The target is an AbrB/MazE/SpoVT family DNA-binding domain-containing protein from Nitrososphaerota, possibly a single domain of it: MPKAVSVTKKIGKTFKQYGRVTIPQKMLKHSKRREVTVVLEDMRYVFEADKYGRIYLPPEIRQRVEDMQVIEVATSDGNVLVKFKRF

The starting binder is a 230-residue antibody Fv: VH: QVQLKQSGPGLVAPSQSLSITCTVSGFSLTSSEVSWVRQPPGKGLEWLGVIWGSGSTFYNSALKSRLTISKDNSKSQVFLKMNSLQSEDTARYYCASALDEDVLMEYWGQGTSVTVSA VL: DVLMTQSPLSLPVSLGDQASISCRSSQSLLDDDGNAYLEWYLQKPGQSPKLLIYKVSDRFSGVPNRFSGSGSGTDFTLKISRVEAEDLGVYYCFQVLQYPYTFGGGTKLEIK

This is the structural model for those sequences.
Amino acid sequence: MPKAVSVTKKIGKTFKQYGRVTIPQKMLKHSKRREVTVVLEDMRYVFEADKYGRIYLPPEIRQRVEDMQVIEVATSDGNVLVKFKRF
Amino acid sequence: QVQLKQSGPGLVAPSQSLSITCTVSGFSLTSSEVSWVRQPPGKGLEWLGVIWGSGSTFYNSALKSRLTISKDNSKSQVFLKMNSLQSEDTARYYCASALDEDVLMEYWGQGTSVTVSA
Amino acid sequence: DVLMTQSPLSLPVSLGDQASISCRSSQSLLDDDGNAYLEWYLQKPGQSPKLLIYKVSDRFSGVPNRFSGSGSGTDFTLKISRVEAEDLGVYYCFQVLQYPYTFGGGTKLEIK
């Protein structure tokens, strides 16, 4: 079984302006239909990454994470998860 | 063999709507995207928008309020609709797609010449 | 929107010359993994555009090696080492990182 993999990214101006997150293609190979799940506390939002591995989060989701510092992208059981952290 | 064939009216009255159909062969619209690009006579290229395999659409910011891209996967057809045409919308309109993972516009339609008569 | 500025507008050359075309973006074209998304197209009169270069420097299938692309986050160059008659036409740069995707204004490569 492939082990879980994670990558962290700093939240910058581009994310705040456009909501763009690039998902490593390696992680997307293991995801059914290139699905990416954004996890915010008790809510989950499913996006489909484009051919370049990009998802675009709408303003209301960006607002909920406006005080976070880091985006974590990880694989778990064939799923790609995106989480937000302070640090 | 990948082909994109375009149809639609060539002459349109001001304030009317444009509709162009791009019929694709050699790939599935459920797994590949189609972009639209236009070029006014003697001018440069302008990207209009894209429809992804999922059906998600993204548009040129200046044209977003007048522009709709849609598709019928079972008929292998992608549609460009633009409302409220003016003389500035006179252009050659292209659809384009790709099978290659790294590029957006590998295969191009022949283009549809659209004239908005004064 | 990302503004793409090409220079020169017109580039007269003799066959066999080297040609160099500049493209500058108003924002970095690097994604959050450090990959850059700049393409070059050639449009000959009466034809649809043809892809030449993607990811700044990768030649698309069937493109002669006399074409080379280079550049950094906002400043990009297409070079043609020895211009042939079939290379004449209008060259466009195109950014494919941020919606709306945008073309440069074009550079016409023409005979002196």

The site combines strand residues Lys9, Arg20, Thr22, Glu48, Arg54 and Tyr56, a loop bearing Asp50, Lys51 and Tyr52, and helical Tyr18. Initially, VH engages the loop, while VL covers Tyr18, Tyr52 and the largely basic strand surface. Binder residues are marked VH or VL and numbered sequentially along each chain; unmarked residues belong to the target. Each mutant is built on the best design so far, the incumbent, and compared with it. All structures and binding effects described here come from computation rather than experiment.

## Mutant 1

Incorporating VH p.Asp100Asn + VL p.Gln98Asn is predicted to boost affinity greatly. Both positions keep their contacts: the VH Asn100 backbone hydrogen-bonds to Lys51, and VL Asn98 rests against Tyr18 and bonds to Arg20. The VL Leu97 backbone exchanges a bond to Arg54 for one to Arg20, and VL Asp32 loses its bonds to Thr22. These shifts do not readily explain the gain, and neither mutation can be credited separately. Both are carried forward.

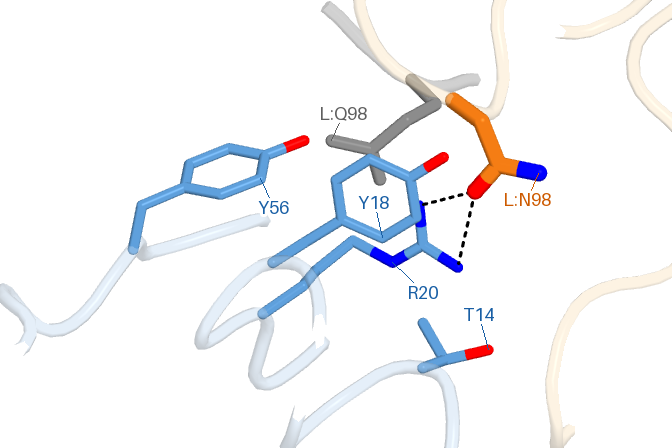
VL p.Gln98Asn, with the old side chain in gray, the new one in orange, and target Thr14, Tyr18, Arg20 and Tyr56 in blue. Here and below, any dashes link polar atoms that lie close in one sampled model; the text follows the consensus of the predictions, so the two can differ.

## Mutant 2

The VH p.Glu33Asp + VL p.Val96Leu variant's engagement with the target is expected to fade sharply. The shorter VH Asp33 retains the salt bridge to Lys51 but no longer packs against it. VL Leu96, like valine, touches Tyr52 and bonds through its backbone to Arg54. Poorer packing around the lysine or the extra bulk of leucine could be responsible. The incumbent stands.

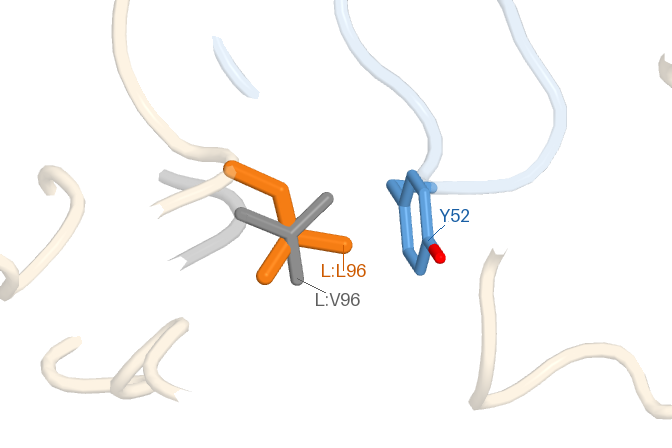
VL p.Val96Leu beside target Tyr52.

## Mutant 3

Computationally, the binder carrying VH p.Phe58Pro + VL p.Asp33Gln binds comparably to the incumbent. Proline gives up the phenylalanine's contact with Tyr56. VL Gln33 hydrogen-bonds to the Thr22 backbone, whereas aspartate only grazes Lys9 and Thr22. The effects may cancel, or both may be small. Neither mutation is kept.

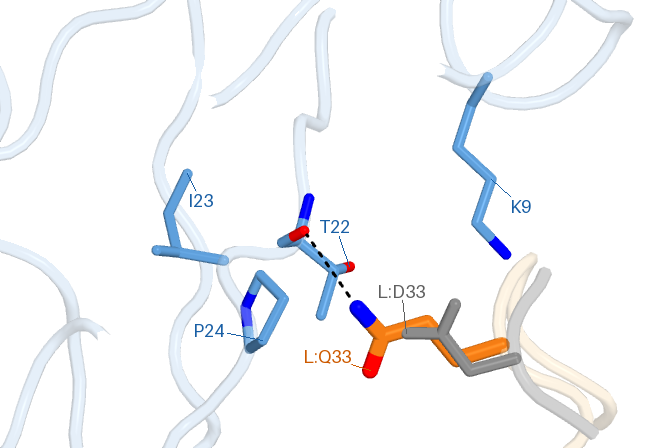
VL p.Asp33Gln with target Lys9, Thr22, Ile23 and Pro24.

## Mutant 4

Introducing VL p.Asn98Glu is predicted to reduce affinity severely. Asparagine lies against Tyr18 and hydrogen-bonds to Arg20, but the glutamate mutant cannot be placed reliably on the target, so its contacts are unknown. A nearby arginine is evidently not enough to make an acid suitable here. VL Asn98 stays.

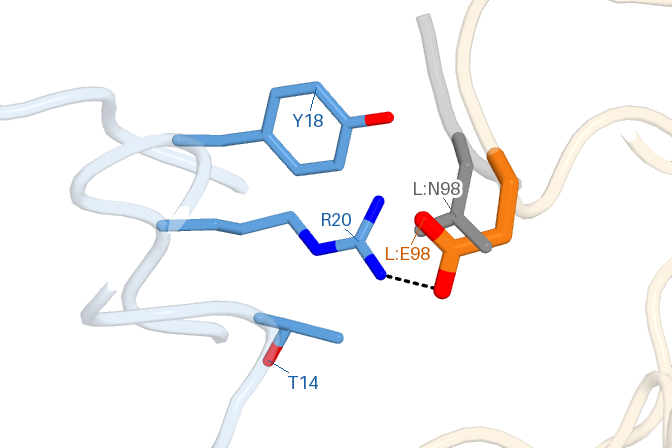
VL p.Asn98Glu with target Thr14, Tyr18 and Arg20.

## Mutant 5

With VL p.Leu97Ile, modelled engagement intensifies. Leucine packs against Arg20 and bonds to it through the backbone; isoleucine packs against both Arg20 and Arg54, with a backbone bond to Tyr56. In CDR-L1, VL Asp31 gains a salt bridge to Arg20, plus packing and a hydrogen bond with Thr22. Branching closer to the backbone may seat CDR-L3 better against the arginines and help this aspartate engage. The mutant becomes the incumbent.

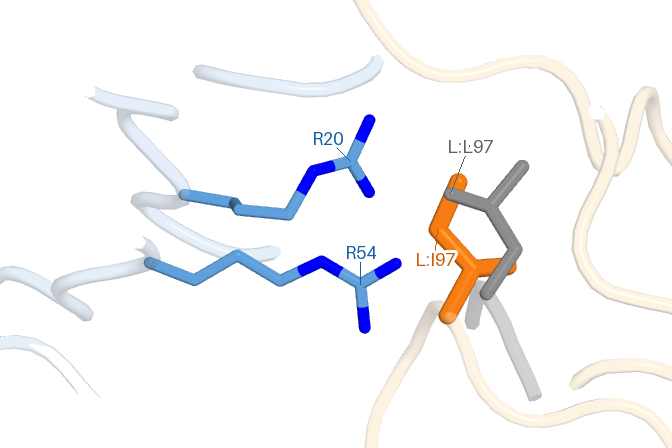
VL p.Leu97Ile with target Arg20 and Arg54.

## Mutant 6

The binder carrying VL p.Ile97Val + VL p.Asn98Gln is computed to bind less well than the incumbent. Valine, one carbon smaller, loses the packing against both arginines and makes only a backbone bond to Arg20. Glutamine preserves the Tyr18 and Arg20 contacts, while VH Phe58 leaves Tyr56. Reduced packing is a plausible cause, although the return to glutamine may contribute. Both mutations are discarded.

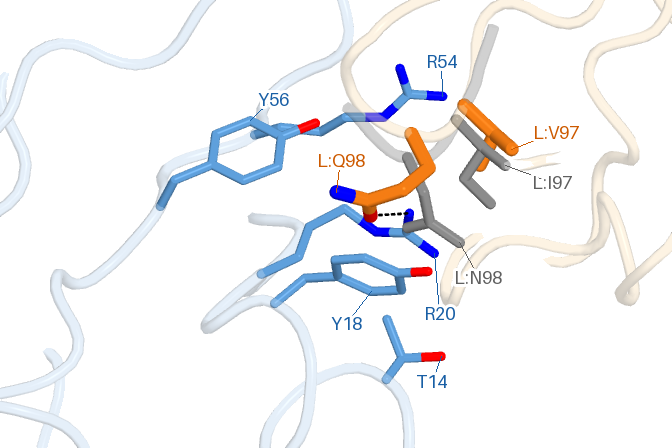
VL p.Ile97Val + VL p.Asn98Gln with target Thr14, Tyr18, Arg20, Arg54 and Tyr56.

## Mutant 7

Incorporating VH p.Ser54Arg + VL p.Tyr37Trp is expected to lower affinity substantially. Where serine simply touches Glu48, arginine adds a salt bridge to Glu35 and further contacts with Glu48 and target Arg33, bringing two positive charges close together. Tryptophan keeps tyrosine's contact with Tyr52 and reaches Arg54. However, VL Asp31 loses its bonds to Arg20 and Thr22, and VH Trp52 leaves Tyr52. The added contacts seem not to repay these losses, and the incumbent is retained.

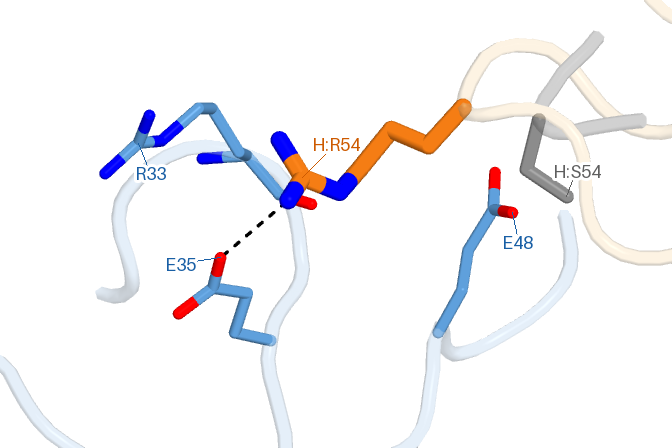
VH p.Ser54Arg with target Arg33, Glu35 and Glu48.

## Mutant 8

The VH p.Trp52Leu variant's engagement is predicted to weaken. This CDR-H2 tryptophan spans Asp50, Lys51 and Tyr52, whereas leucine reaches only Asp50. VH Glu33 also trades its salt bridge with Lys51 for a bond to that residue's backbone. A broad ring probably covers the target loop better, and a new bond from VL Tyr99 to Asp50 does not compensate. Tryptophan is kept.

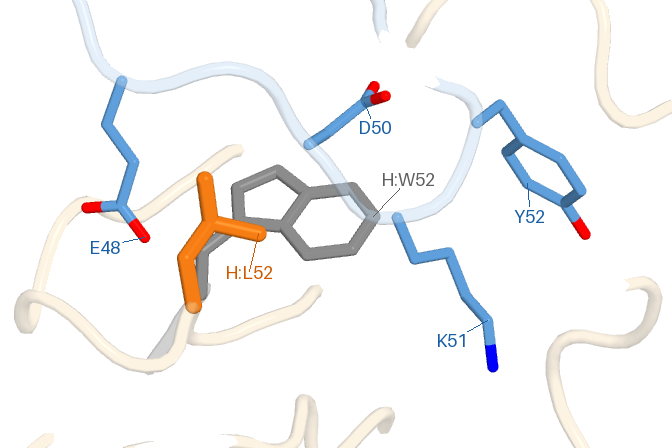
VH p.Trp52Leu with target Glu48, Asp50, Lys51 and Tyr52.

## Mutant 9

Computationally, the VL p.Leu30Val binder compares very unfavorably with the incumbent. Leucine only brushes Arg20, and valine has no persistent contact, so direct interactions explain little. Elsewhere, VL Asp33 gains a salt bridge to Lys9, but packing is lost between VL Asp31 and Thr22, VH Trp52 and Tyr52, and VH Phe58 and Tyr56. The leucine, which is retained, may support the shape of CDR-L1.

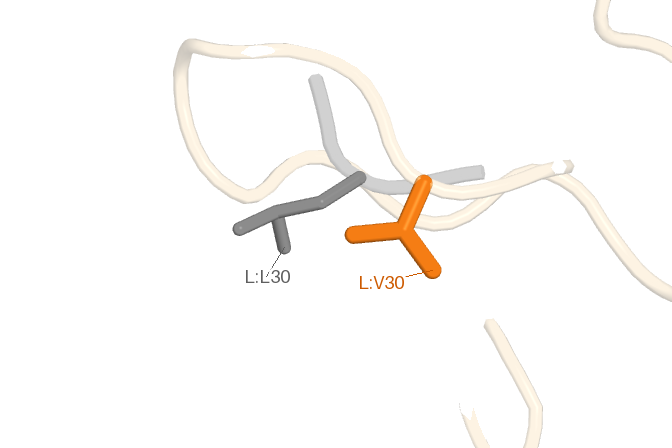
VL p.Leu30Val, with no target residue near enough to be drawn.

## Mutant 10

Introducing VL p.Tyr37Trp alone is predicted to reduce affinity markedly. Either ring contacts Tyr52, but with tryptophan VL Asp31 again loses its bonds to Arg20 and Thr22. VL Asp32 picks up Thr22, and VH Phe58 parts from Tyr56. The larger ring may displace neighboring CDR-L1 residues. It suffices for a loss like that of mutant 7, leaving the effect of VH Arg54 unresolved. The incumbent is unchanged.

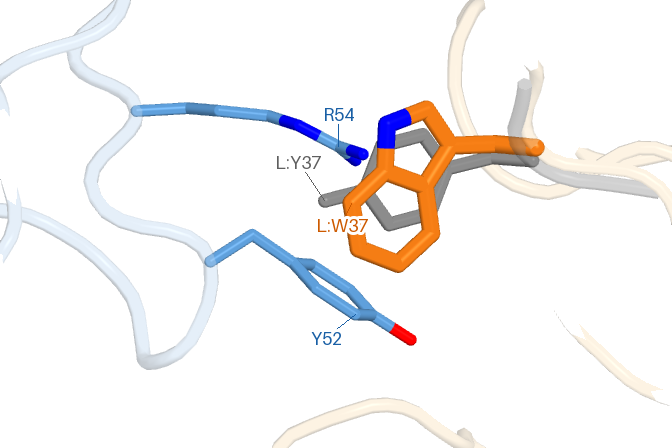
VL p.Tyr37Trp with target Tyr52 and Arg54.

## Mutant 11

The VL p.Tyr37Asn variant's modelled engagement falls steeply. In place of tyrosine's packing against Tyr52, asparagine makes only glancing contact with Tyr52 and Arg54, and VL Asp31 disengages from Arg20 and Thr22. Since larger and smaller replacements both disturb that aspartate, tyrosine appears to have the size and shape this position needs. It remains in place.

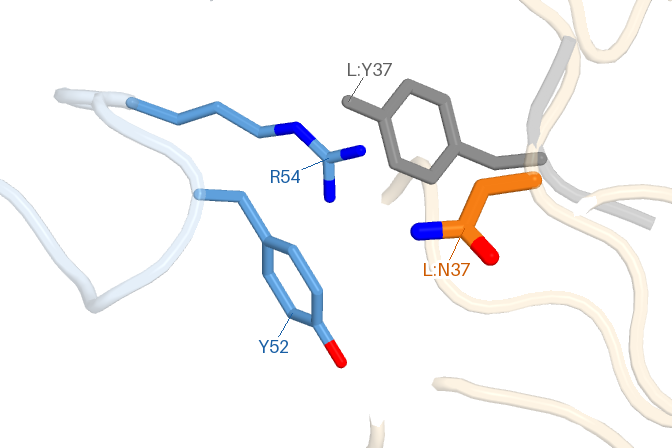
VL p.Tyr37Asn beside target Tyr52 and Arg54.

## Mutant 12

The binder carrying VH p.Phe58Leu + VH p.Asn100Tyr is computed to bind far less well than the incumbent. Leucine loses the Tyr56 contact, and tyrosine skims Lys51 without asparagine's backbone bond. The VH Glu33 salt bridge also disappears, as does VH Trp52 packing against Lys51 and Tyr52. Mutant 3 tolerates removal of VH Phe58, which casts suspicion on the bulky CDR-H3 tyrosine without isolating it. Neither mutation is adopted.

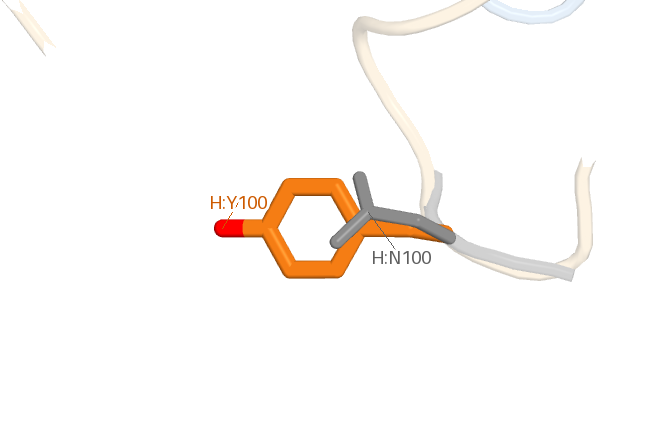
VH p.Asn100Tyr, with the old binder superposed on the new pose and no target residue near enough to be drawn.

## Mutant 13

Incorporating VH p.Glu33Gln + VL p.Asp32Glu is expected to cut affinity sharply. Neutral glutamine offers Lys51 a hydrogen bond in place of packing and a salt bridge. The lengthened VL Glu32 abandons Lys9 for Arg20 and Thr22, which VL Asp31 relinquishes. Two lysines thus lose these acidic partners while Arg20 merely changes partner, a plausible reason for the decline. The incumbent stands.

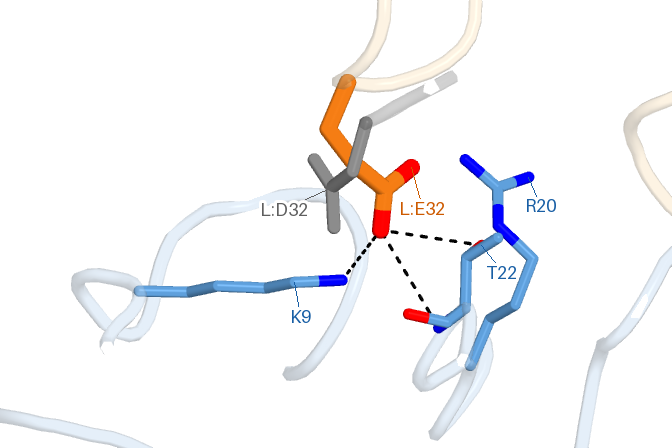
VL p.Asp32Glu with target Lys9, Arg20 and Thr22.

## Mutant 14

With VL p.Asp31Asn + VL p.Tyr37Gln, predicted engagement fades greatly. Asparagine hydrogen-bonds to Arg20 and Thr22 but lacks the charge for aspartate's salt bridges to Arg20 and Arg54. Glutamine replaces tyrosine's Tyr52 packing with marginal contacts. In VH, the salt bridge to Lys51 and the tryptophan's packing against Lys51 and Tyr52 are also lost. Either mutation could account for the result, and neither is kept.

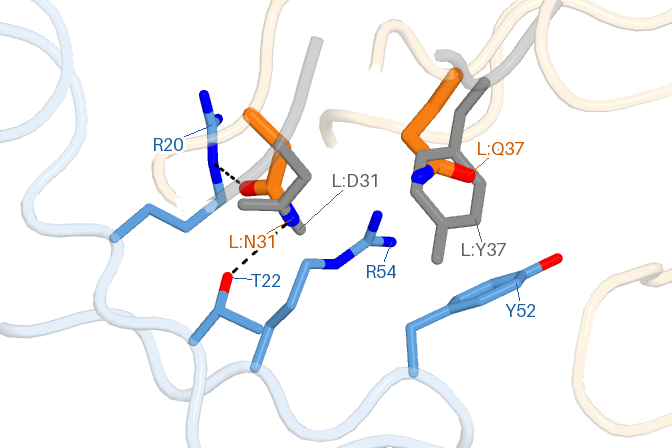
VL p.Asp31Asn + VL p.Tyr37Gln with target Arg20, Thr22, Tyr52 and Arg54.

## Mutant 15

Computationally, the binder carrying VL p.Asp31Leu binds much more poorly than the incumbent. Aspartate pairs with Arg20 and Arg54 and hydrogen-bonds to Thr22, none of which a hydrocarbon side chain can do. No dependable binding geometry emerges for the mutant, so this explanation is inferred from chemistry. Aspartate is retained.

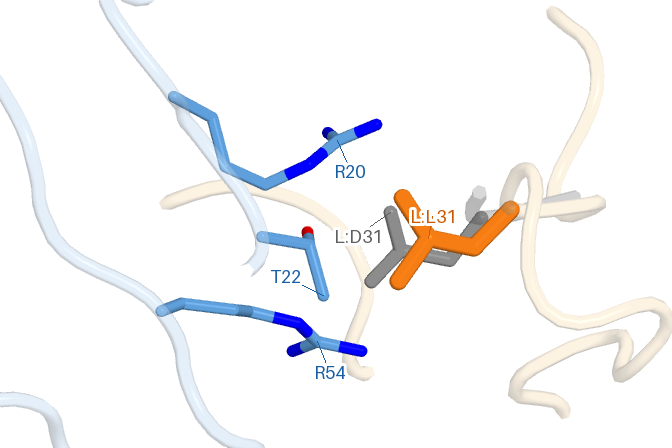
VL p.Asp31Leu superposed on the earlier design's pose, with target Arg20, Thr22 and Arg54.

## Mutant 16

Introducing VH p.Trp52Asn + VL p.Tyr99Pro is predicted to reduce affinity. Asparagine sustains none of tryptophan's contacts with Asp50, Lys51 and Tyr52, whereas proline still meets Tyr56 as tyrosine does. VH Ser54 gains a bond to Glu48, and VL Tyr37 touches Arg54. Lost loop coverage would agree with mutant 8, though proline's share is unknown. The incumbent is unchanged.

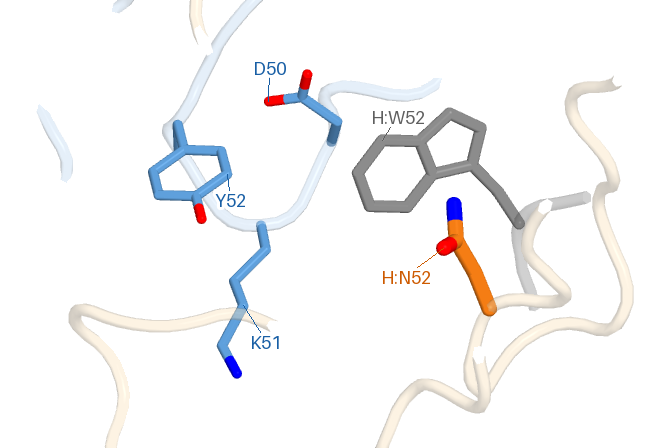
VH p.Trp52Asn with target Asp50, Lys51 and Tyr52.

## Mutant 17

The VL p.Asp31Tyr + VL p.Ile97Phe variant's engagement is expected to weaken severely. Both original residues contact Arg20 and Arg54, one by charge and the other by packing. The mutant's placement is too uncertain to assign new contacts. Loss of the acid would fit mutant 15, and two aromatic rings may also crowd the arginines. Both mutations are discarded.

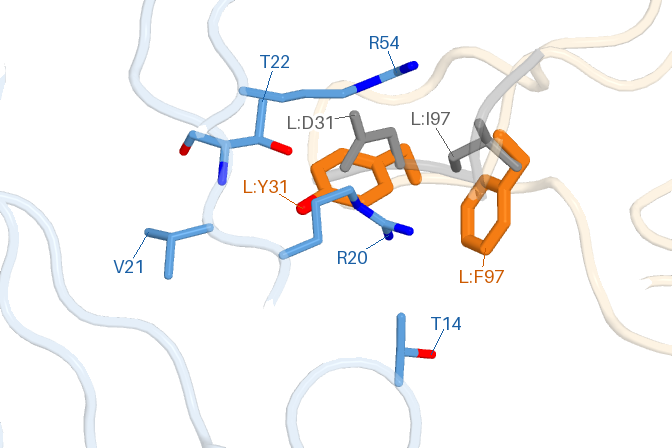
VL p.Asp31Tyr + VL p.Ile97Phe superposed on the earlier design's pose, with target Thr14, Arg20, Val21, Thr22 and Arg54.

## Final design and target preferences

The best design overall is mutant 5: VH: QVQLKQSGPGLVAPSQSLSITCTVSGFSLTSSEVSWVRQPPGKGLEWLGVIWGSGSTFYNSALKSRLTISKDNSKSQVFLKMNSLQSEDTARYYCASALNEDVLMEYWGQGTSVTVSA VL: DVLMTQSPLSLPVSLGDQASISCRSSQSLLDDDGNAYLEWYLQKPGQSPKLLIYKVSDRFSGVPNRFSGSGSGTDFTLKISRVEAEDLGVYYCFQVINYPYTFGGGTKLEIK

It carries VH p.Asp100Asn + VL p.Leu97Ile + VL p.Gln98Asn and is predicted to bind far better than the starting Fv, with moderate confidence in the modelled interface.

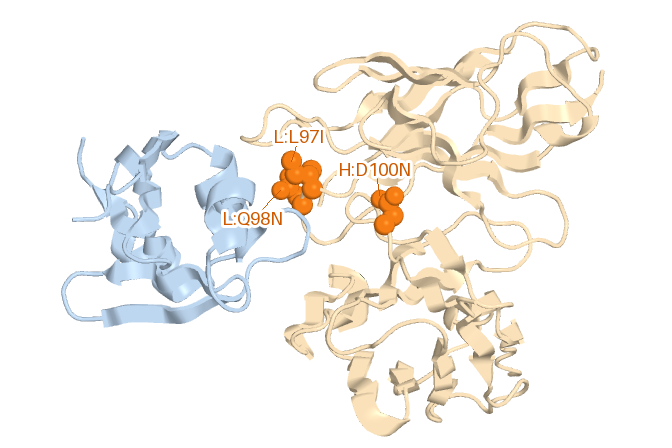
The final complex, with the target in pale blue, the binder in pale orange, and side chains that differ from the start as orange spheres.

On the basic strand surface, the predictions favor short acids beside compact packing: VL Asp31 for Arg20, Arg54 and Thr22, and VL Ile97 against both arginines. VL Asp32 pairs with Lys9, though it is never varied alone. Next to Tyr18 and Arg20, they favor the neutral amide of VL Asn98, whose benefit over the start is seen only together with VH Asn100.

At the target loop, they favor the broad ring of VH Trp52 across Asp50, Lys51 and Tyr52, with VL Tyr37 also against Tyr52. Lys51 is best served, on the evidence of double mutants, by the reach and charge of VH Glu33 together with backbone bonds from CDR-H3.

The predictions argue against removing the charge of VL Asp31, replacing VL Asn98 with glutamate, resizing VL Tyr37, or shrinking VH Trp52 or the seemingly peripheral VL Leu30. New contacts appear to be a poor exchange for the established ones around Arg20, Lys51, Tyr52 and Arg54.